Designing a minibinder against an NAD(P)H-dependent oxidoreductase

The target is an NAD(P)H-dependent oxidoreductase from the bacterial phylum Pseudomonadota. The site is a largely helical patch of aromatic side chains bordered by positively charged arginines.

The target sequence, which may be one domain of the protein: MTSPDEKPDNILVVSCHPLERSLCRDLCNHVMERIGSSDHRLNHLDLYEAGFDPVLSASERATYKEPQYLSGAVDKQVRALLEADMLILVFPVWWFGFPALLKGWFDRVWAPGIAYDHGENAGPIKPRLMKLRHCVAVTTMGSPWWVDRFVLGRPVRKVLSRAILGACAPKCRFRMLTLYGADAVARRDVEQFKRRIDGVLTGVLNQGRES

The starting design, a helical minibinder of 94 residues: DLIAKLLDEEFLSENSEENMEKIARILMDLYQEIVADKENGGGGSEEFKEKVKEFAALLVLAEEIKDELDDDDDEDDKEDLEDFIRDLEKEFSQ

Predicted complex (target, then binder):
């Protein structure tokens, strides 16, 4: 139970999978059910269902150095990000990277004037997402765990934690959960993974209660 | 013997990222040998069982080294390692 003096967090869930029935959608539904049993506010952006256009346009890019980035086509997504206290990403890792729609969401929404500001004289950028306190990535991957950890060095985890969140949201705590070997998972494996998700979400959703 | 090659003085004392790259290559080579041996009917032999044990031991060593060096430590890594080794051992216990 949230303390009487605390307001509910705004939780943005961004999901990305083309098929109506998929492991990723099952995991996303599980995440949303877990959040729905809390008093926090849930905002769900399903990038495929929304028809999100991943392409950063020439006109948008041309305004990067202007006082205001041309965000009109993505204003709804920008507002959802700026209001979020917590971000949960649910997506398959393809080619040890983001699916195109999710990459496009970062390209078009995490823009100058929104997620960060340009540095002076090519200096370091300045973060803007100061209220984003938690990010949880729930992912699936066809490769075994040891290939991701030892062979590739977890490139998606590094890009999310060091590049994107590190530059834009310095107070954000990050967790990444990956269900490996996704093409051959058994129901038992999925249920075990959902319990790991529940453990992480319980910790994140309850942090305001233990002050 | 493969583990002994990894434990040479250069590996233990210096360039940790270069050493992890060597470990990754050995993991890939050994895994490919294990898969090839199983596909050619070699599963169950003492030589095959030794290769599987070497692969598992190398995973444990790689995790210990990575855990000491890596700034992206994940509390699930040890569970993922244990789960993978258990599944690997179960597959070859038959």
């Amino acid at each position: 139970m949230t303390s009487p003096d605390e307001k509910p967090d705004n939780i943005l869930v961004v999901s990305c999978h083309p098929l109506e029935r998929s492991l990723c959608r099952d995991l996303c539904n599980h995440v949303m059910e877990r959040i729905g049993s809390s008093d926090h506010r849930l905002n769900h952006l399903d990038l495929y269902e929304a028809g999100f256009d991943p392409v950063l346009s020439a006109s948008e890019r041309a305004t990067y150095k202007e006082p205001q980035y041309l965000s009109g086509a993505v204003d709804k997504q920008v507002r959802a990000l700026l209001e979020a206290d917590m971000l949960i990403l649910v997506f398959p890792v393809w080619w040890f990277g983001f699916p195109a729609l999710l990459k496009g969401w970062f390209d078009r929404v995490w823009a100058p004037g929104i997620a960060y500001d340009h540095g002076e004289n090519a200096g370091p950028i300045k973060p803007r997402l100061m209220k984003l306190r938690h990010c949880v990535a729930v992912t699936t991957m066809g490769s075994p765990w040891w290939v991701d950890r030892f062979v590739l060095g977890r490139p998606v985890r590094k890009v999310l934690s060091r590049a994107i969140l590190g530059a834009c949201a310095p107070k954000c705590r990050f967790r990444m959960l990956t269900l490996y070997g996704a093409d051959a998972v058994a129901r038992r494996d999925v249920e075990q993974f959902k319990r790991r998700i529940d453990g992480v979400l319980t910790g994140v959703l309850n942090q305001g209660r233990e002050s | 013997d493969l583990i002994a090659k990894l434990l040479d003085e250069e590996f233990l004392s210096e360039n940790s990222e270069e050493n992890m790259e060597k470990i990754a290559r050995i993991l890939m080579d050994l895994y490919q040998e294990i898969v090839a041996d199983k596909e050619n009917g070699g599963g169950g032999s003492e030589e095959f069982k030794e290769k599987v044990k070497e692969f598992a031991a190398l995973l444990v060593l790689a995790e210990e080294i990575k855990d000491e060096l890596d700034d992206d430590d994940d509390e699930d890594d040890k569970e993922d390692l244990e789960d993978f080794i258990r599944d690997l051992e179960k597959e070859f216990s038959q």

All structures and outcomes here come from computational prediction, and none has been confirmed by experiment.

At the start, the binder's second, third and fourth helices cover target Trp145, Trp146, Phe150 and Val151, while its acidic residues pair with target Arg149, Arg154, Arg157, Arg162, Arg175 and Arg196. Every mutation is in the binder, and each candidate is built from and compared with the best design so far.

Candidate 1 changes Met28 to Pro, Phe55 to Gln and Glu75 to Met, and is predicted to bind far more weakly. Met28 and Phe55 originally lie against target Trp146, and Glu75 pairs with target Arg175. The mutant cannot be placed reliably, plausibly because proline disrupts a helix, glutamine is polar and methionine cannot form a salt bridge.

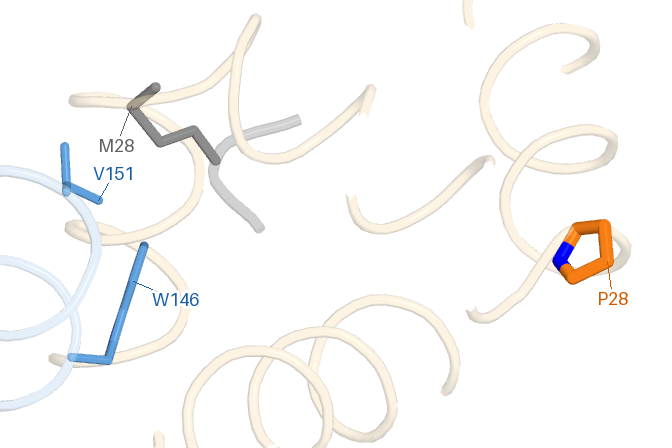
Met28 to Pro, overlaid on the earlier pose near target Trp146 and Val151, with the old side chain gray, the new one orange and target residues blue. Throughout, dashed lines are the polar contacts of just the one model drawn; some don't hold up in repeat predictions, and the text doesn't count them.

With Asp71 to Pro, Asp80 to Glu and Leu81 to Phe, candidate 2 leaves predicted binding essentially unchanged. Glu80 keeps the salt bridge to target Arg196 but leaves Trp145, which Phe81 still touches. Pro71 gives up target Arg162 and binder Asp70 takes over, so neighboring acids may compensate for one another. The starting design stays.

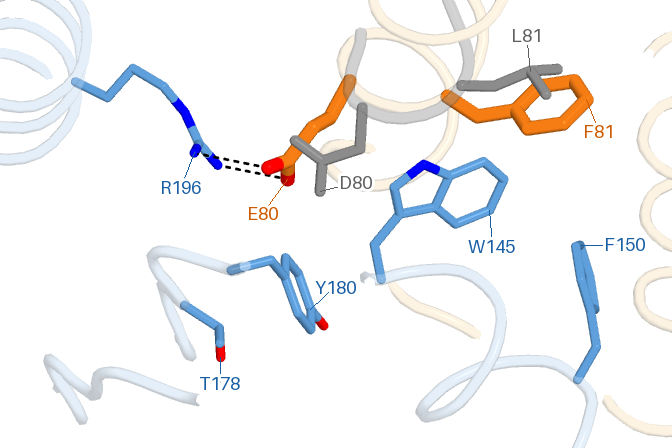
Asp80 to Glu and Leu81 to Phe, with target Trp145, Phe150, Tyr180 and Arg196.

Candidate 3 carries Ala24 to Lys, Asp76 to Glu and Asp80 to Glu, and predicted binding is reduced. Ala24 normally meets target Val151, while the aspartates engage target Arg175 and Arg196. The new pose is uncertain. Both acids keep their charge, making lysine beside a nonpolar valine a reasonable suspect, though it is not tested alone.

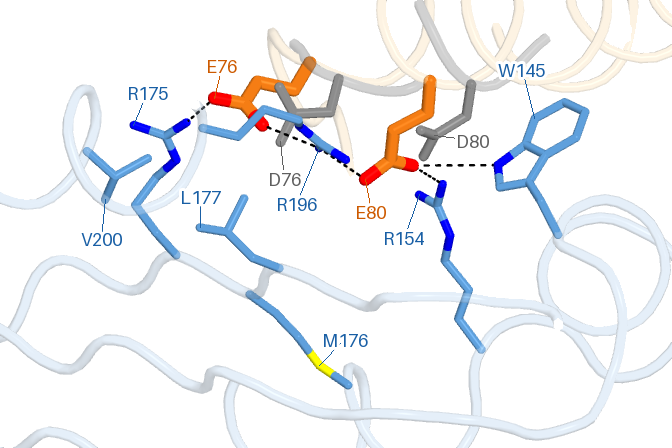
Asp76 to Glu and Asp80 to Glu, near target Trp145, Arg175 and Arg196.

Leu59 to Phe, Asp77 to Thr and Phe84 to Tyr make up candidate 4, whose predicted binding is sharply reduced. In the parent, Leu59 and Phe84 touch target Trp146, and Asp77 bridges target Arg149 and Arg154. No dependable pose emerges. Threonine removes a well-paired charge, and the larger rings may crowd the aromatic patch.

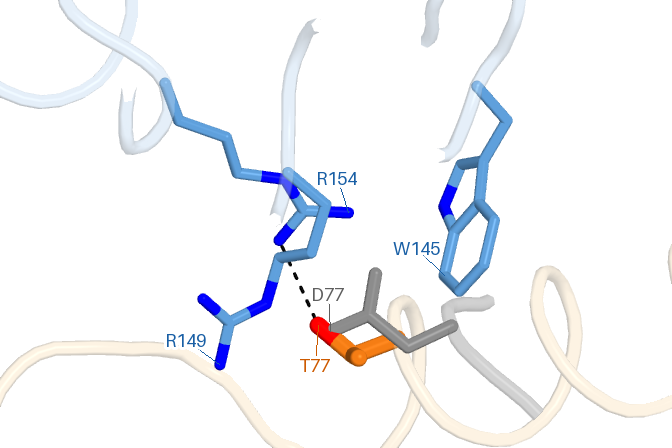
Asp77 to Thr, with target Trp145, Arg149 and Arg154.

Candidate 5 combines Ala24 to Lys, Phe55 to Tyr and Ala62 to Pro, and is predicted to bind much more weakly. The original residues meet target Val151, Trp146 and Phe150, respectively, while the new contacts are unresolved. Added polarity probably suits this surface poorly, and proline may distort the third helix.

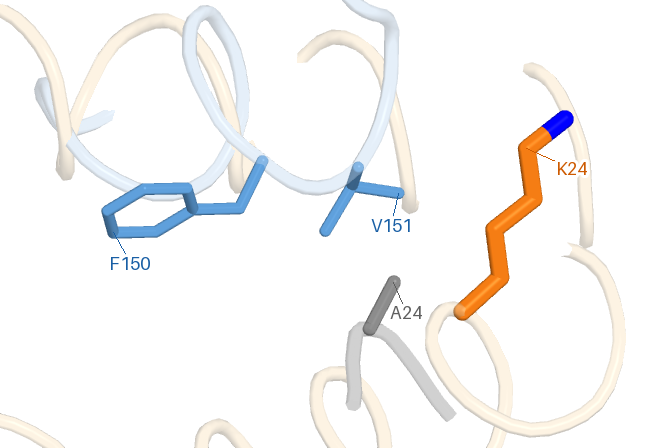
Ala24 to Lys, overlaid on the earlier pose beside target Phe150 and Val151.

Candidate 6 changes Tyr31 to Trp and Phe84 to His, and predicted binding is improved. Trp31 keeps the contact with target Trp146 and offers it a broader ring. Position 84 switches from target Trp146 to Trp145, which binder Leu59 now also reaches. The two target tryptophans may be better enclosed, though neither mutation can be credited alone. This becomes the best design so far.

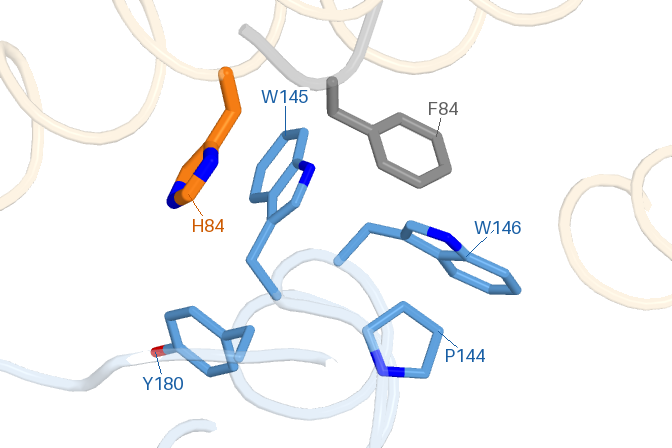
Phe84 to His, with target Trp145, Trp146 and Tyr180.

In candidate 7, Phe55 to Trp, Ala62 to Leu and Asp76 to Gly greatly reduce predicted binding. The replaced residues contact target Trp146, Phe150 and Arg175, respectively, and the mutant has no convincing pose. The larger side chains may not fit, while glycine removes a charge and tends to loosen a helix.

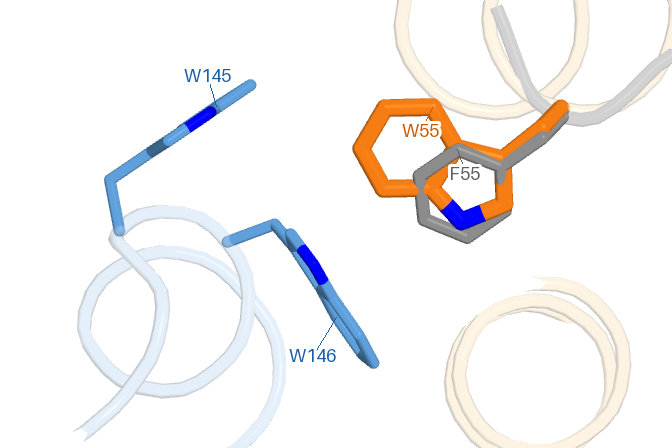
Phe55 to Trp, beside target Trp145 and Trp146.

Candidate 8 has Phe55 to Val, Asp74 to Glu and Asp80 to Trp, and is predicted to bind far more weakly. Its placement is unreliable, but valine may be too short to reach target Trp146 as Phe55 does. Glu74 retains the charge that pairs with target Arg157, whereas Trp80 cannot keep the salt bridge to target Arg196.

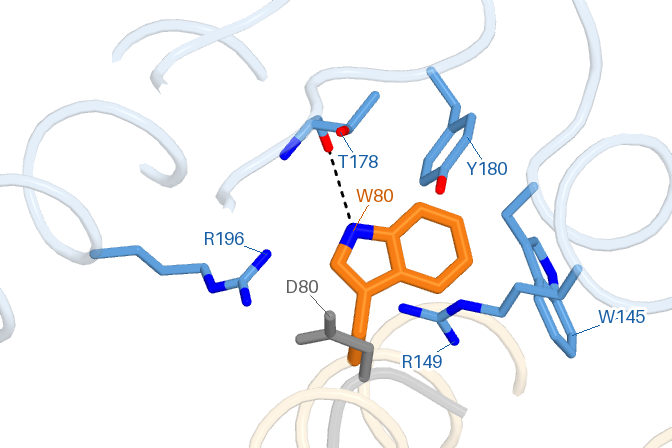
Asp80 to Trp, with target Trp145, Arg149, Tyr180 and Arg196.

Candidate 9 introduces Leu27 to Arg, Asp72 to Arg and Asp76 to Gln, and predicted binding falls steeply. Leu27 ordinarily sits against target Trp146 and Phe150, and the aspartates pair with target Arg162 and Arg175. No clear pose remains. Putting a charge among aromatic rings is likely costly, as is making the binder more positive opposite arginines.

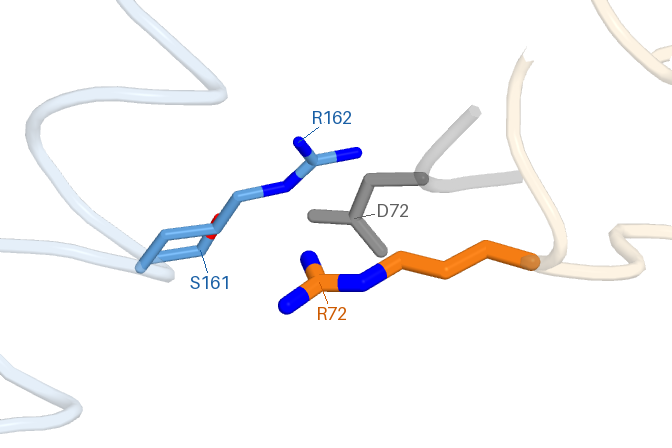
Asp72 to Arg, overlaid on the earlier pose near target Ser161 and Arg162.

With Leu27 to Phe, Lys66 to Leu and Asp77 to Gln, candidate 10 is predicted to bind much more weakly. Its contacts cannot be read with confidence. Phenylalanine may crowd target Trp146 and Phe150, and target Arg149 has two of its neighbors, binder Lys66 and Asp77, replaced. As in candidate 4, losing the acid at 77 could contribute.

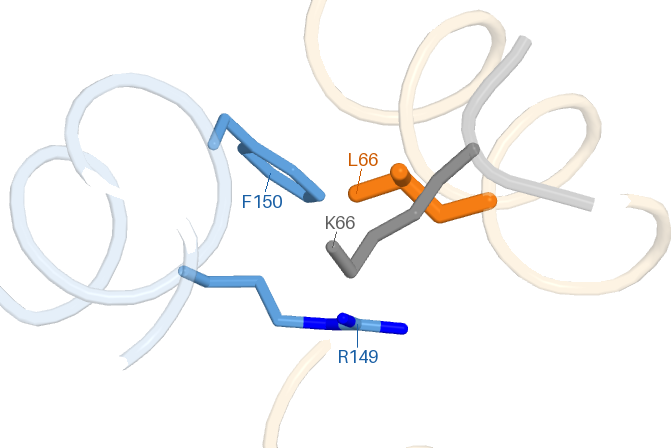
Lys66 to Leu, beside target Arg149 and Phe150.

Candidate 11 pairs Lys66 to Glu with Ile85 to Ala, and predicted binding is reduced. Where Lys66 only rests against target Arg149, Glu66 forms salt bridges with Arg149 and Arg154 and touches Phe150. These favorable-looking contacts do not explain the result. Position 85 has no consistent target contact in either form, so alanine may instead weaken the binder's own core.

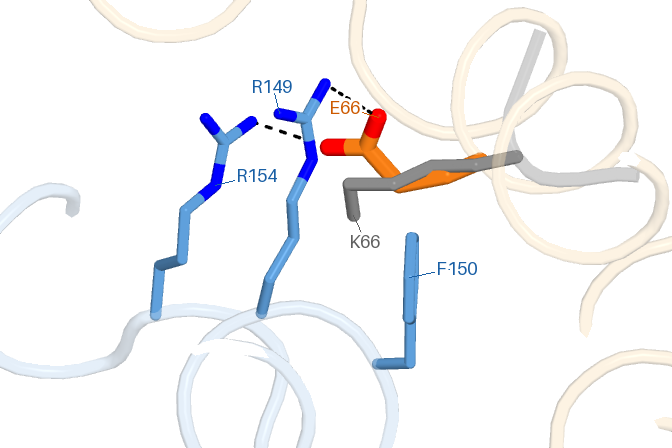
Lys66 to Glu, with target Arg149, Phe150 and Arg154.

Ala62 to Ser, Asp74 to Asn and Asp80 to Arg give candidate 12, and predicted binding is greatly reduced. Serine brings a hydroxyl to where alanine meets target Phe150, and the other mutations remove acids paired with target Arg157 and Arg196. Repulsion between binder Arg80 and target Arg196 is plausible, though the pose is too uncertain to show it.

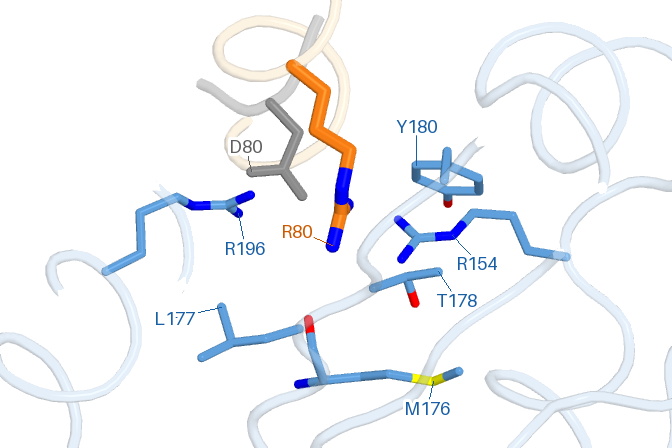
Asp80 to Arg, overlaid on the earlier pose near target Arg154, Tyr180 and Arg196.

Candidate 13 changes Ala62 to Leu, Glu63 to Pro and Lys66 to Arg, and is predicted to bind far more weakly. This stretch of the third helix normally faces target Arg149 and Phe150, but now finds no reliable placement. Proline removes the acid paired with Arg149 and may bend the helix, while leucine may crowd Phe150.

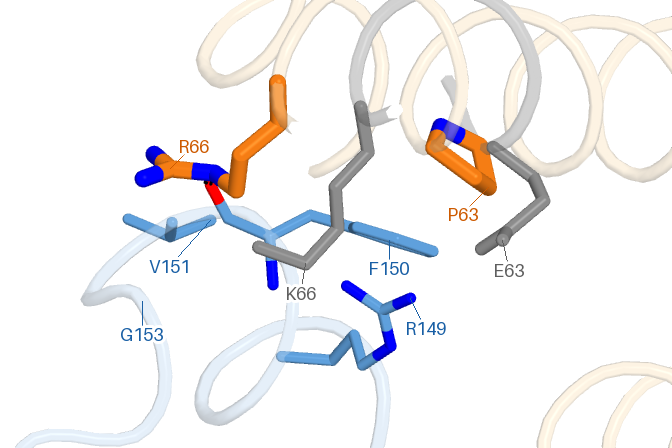
Glu63 to Pro and Lys66 to Arg, with target Arg149, Phe150 and Val151.

For candidate 14, Phe55 to Ile and Asp71 to Gln sharply reduce predicted binding. In the parent, Phe55 meets target Trp146 and Asp71 bridges target Lys158 and Arg162. The mutant's pose is unresolved. Since candidate 2 tolerates losing Asp71, suspicion leans toward the loss of the ring at 55.

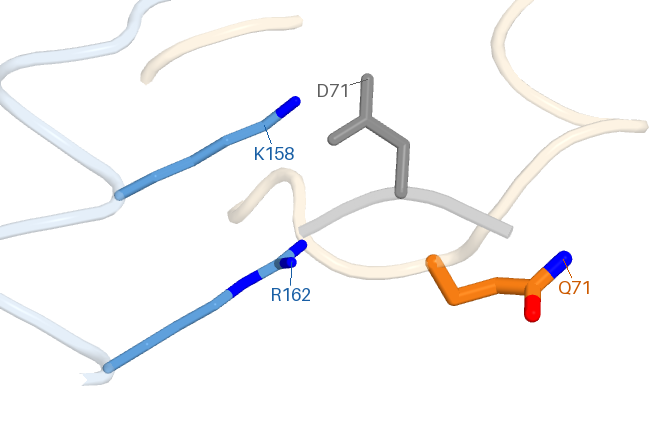
Asp71 to Gln, overlaid on the earlier pose beside target Lys158 and Arg162.

Candidate 15, with Met20 to Leu and Ala62 to Val, is predicted to bind much more weakly. Both original residues touch target Phe150, and no trustworthy pose survives their replacement. The new side chains are still nonpolar, which suggests that shape matters here and that branching is hard to accommodate at one or both positions.

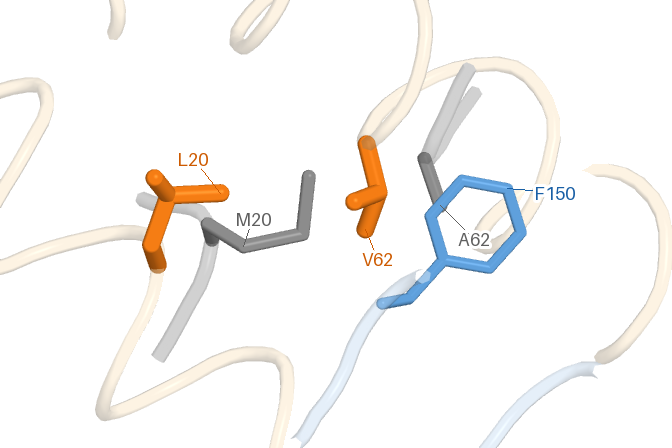
Met20 to Leu and Ala62 to Val, around target Phe150.

Candidate 16 carries Gly42 to Glu, Asp80 to Glu and Leu81 to Phe, and is predicted to bind far more tightly. Leu81 touches only target Trp145, whereas Phe81 also reaches Arg149 and Phe150. Glu80 trades the salt bridge to target Arg196 for glancing contacts, and Glu42 sits in a loop with no regular target contact.

The wider reach of Phe81 is a tempting explanation, but the same mutations at 80 and 81 bring no gain in candidate 2. The difference could lie in Trp31 and His84, in Glu42, or in keeping Asp71. All three mutations are carried forward into the best design so far.

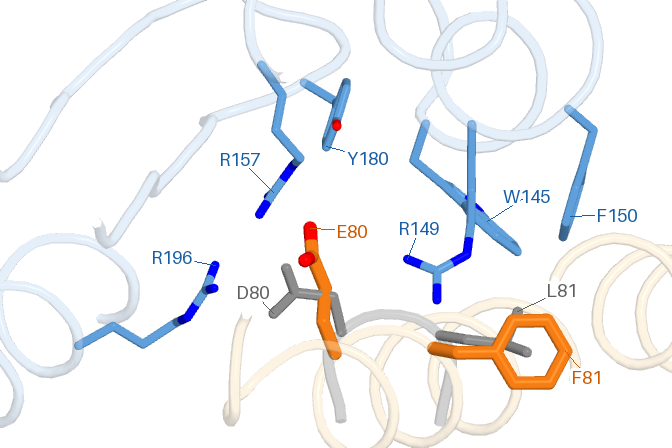
Asp80 to Glu and Leu81 to Phe, with target Trp145, Arg149, Phe150 and Arg196.

Candidate 17 changes Glu63 to Asp, Lys66 to Glu and Asp73 to Tyr, and predicted binding is improved. Asp63 keeps the salt bridge to target Arg149, and Tyr73 only grazes the target. Lys66 holds a positive charge near target Arg149 and Arg154, whereas Glu66 pairs with both. Turning repulsion into attraction probably helps, which would implicate Ile85 to Ala in candidate 11, although neither mutation is tested alone. All three mutations are kept.

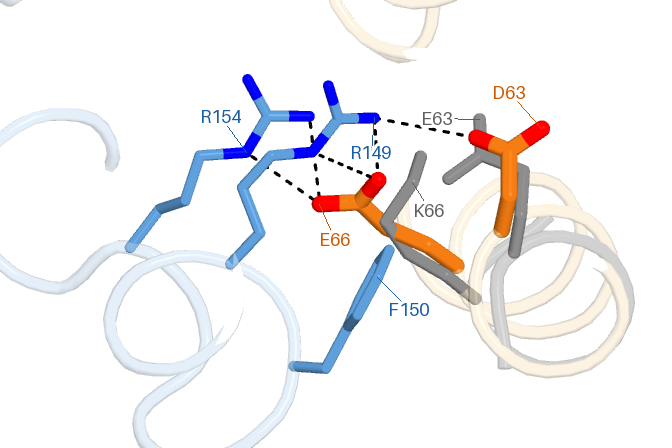
Glu63 to Asp and Lys66 to Glu, with target Arg149, Phe150 and Arg154.

Candidate 17 is the best design overall and is predicted to bind far more tightly than the start, with a confidently modelled interface. Its new residues are Trp31, Glu42, Asp63, Glu66, Tyr73, Glu80, Phe81 and His84.

Its sequence: DLIAKLLDEEFLSENSEENMEKIARILMDLWQEIVADKENGEGGSEEFKEKVKEFAALLVLADEIEDELDDDYDEDDKEEFEDHIRDLEKEFSQ

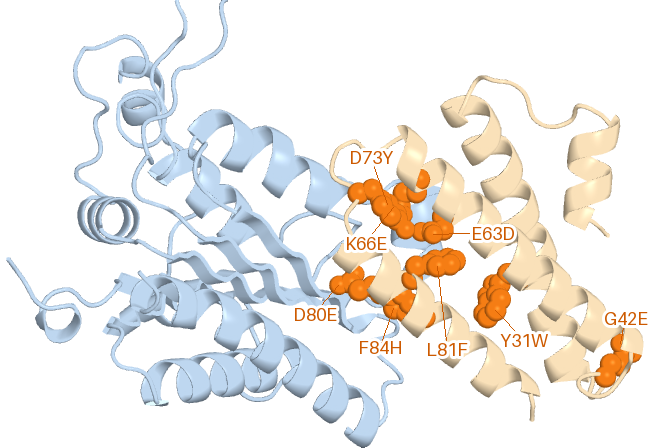
The final complex, with the target pale blue, the binder pale orange and side chains that differ from the start as orange spheres.

The predictions favor a closely fitted, mostly nonpolar surface over the target's aromatic patch. Binder Leu27, Met28, Trp31, Phe55 and Leu59 surround target Trp146, while Met20 and the small Ala24 and Ala62 cover target Phe150 and Val151. Rings at binder positions 81 and 84 lie against target Trp145. Around this center the predictions favor acids: Asp63 and Glu66 for target Arg149, Glu66 and Asp77 for Arg154, Asp77 for Arg157, Asp70 and Asp72 for Arg162, and Asp76 for Arg175.

Because mutations always come in groups, what to avoid is an inference. Every candidate that replaces binder Ala24, Leu27, Phe55, Ala62, Asp76 or Asp77 is predicted to bind more weakly, so these are best left alone. The predictions also argue against prolines in the contacting helices, charges in the nonpolar center and positive side chains facing the target's arginines.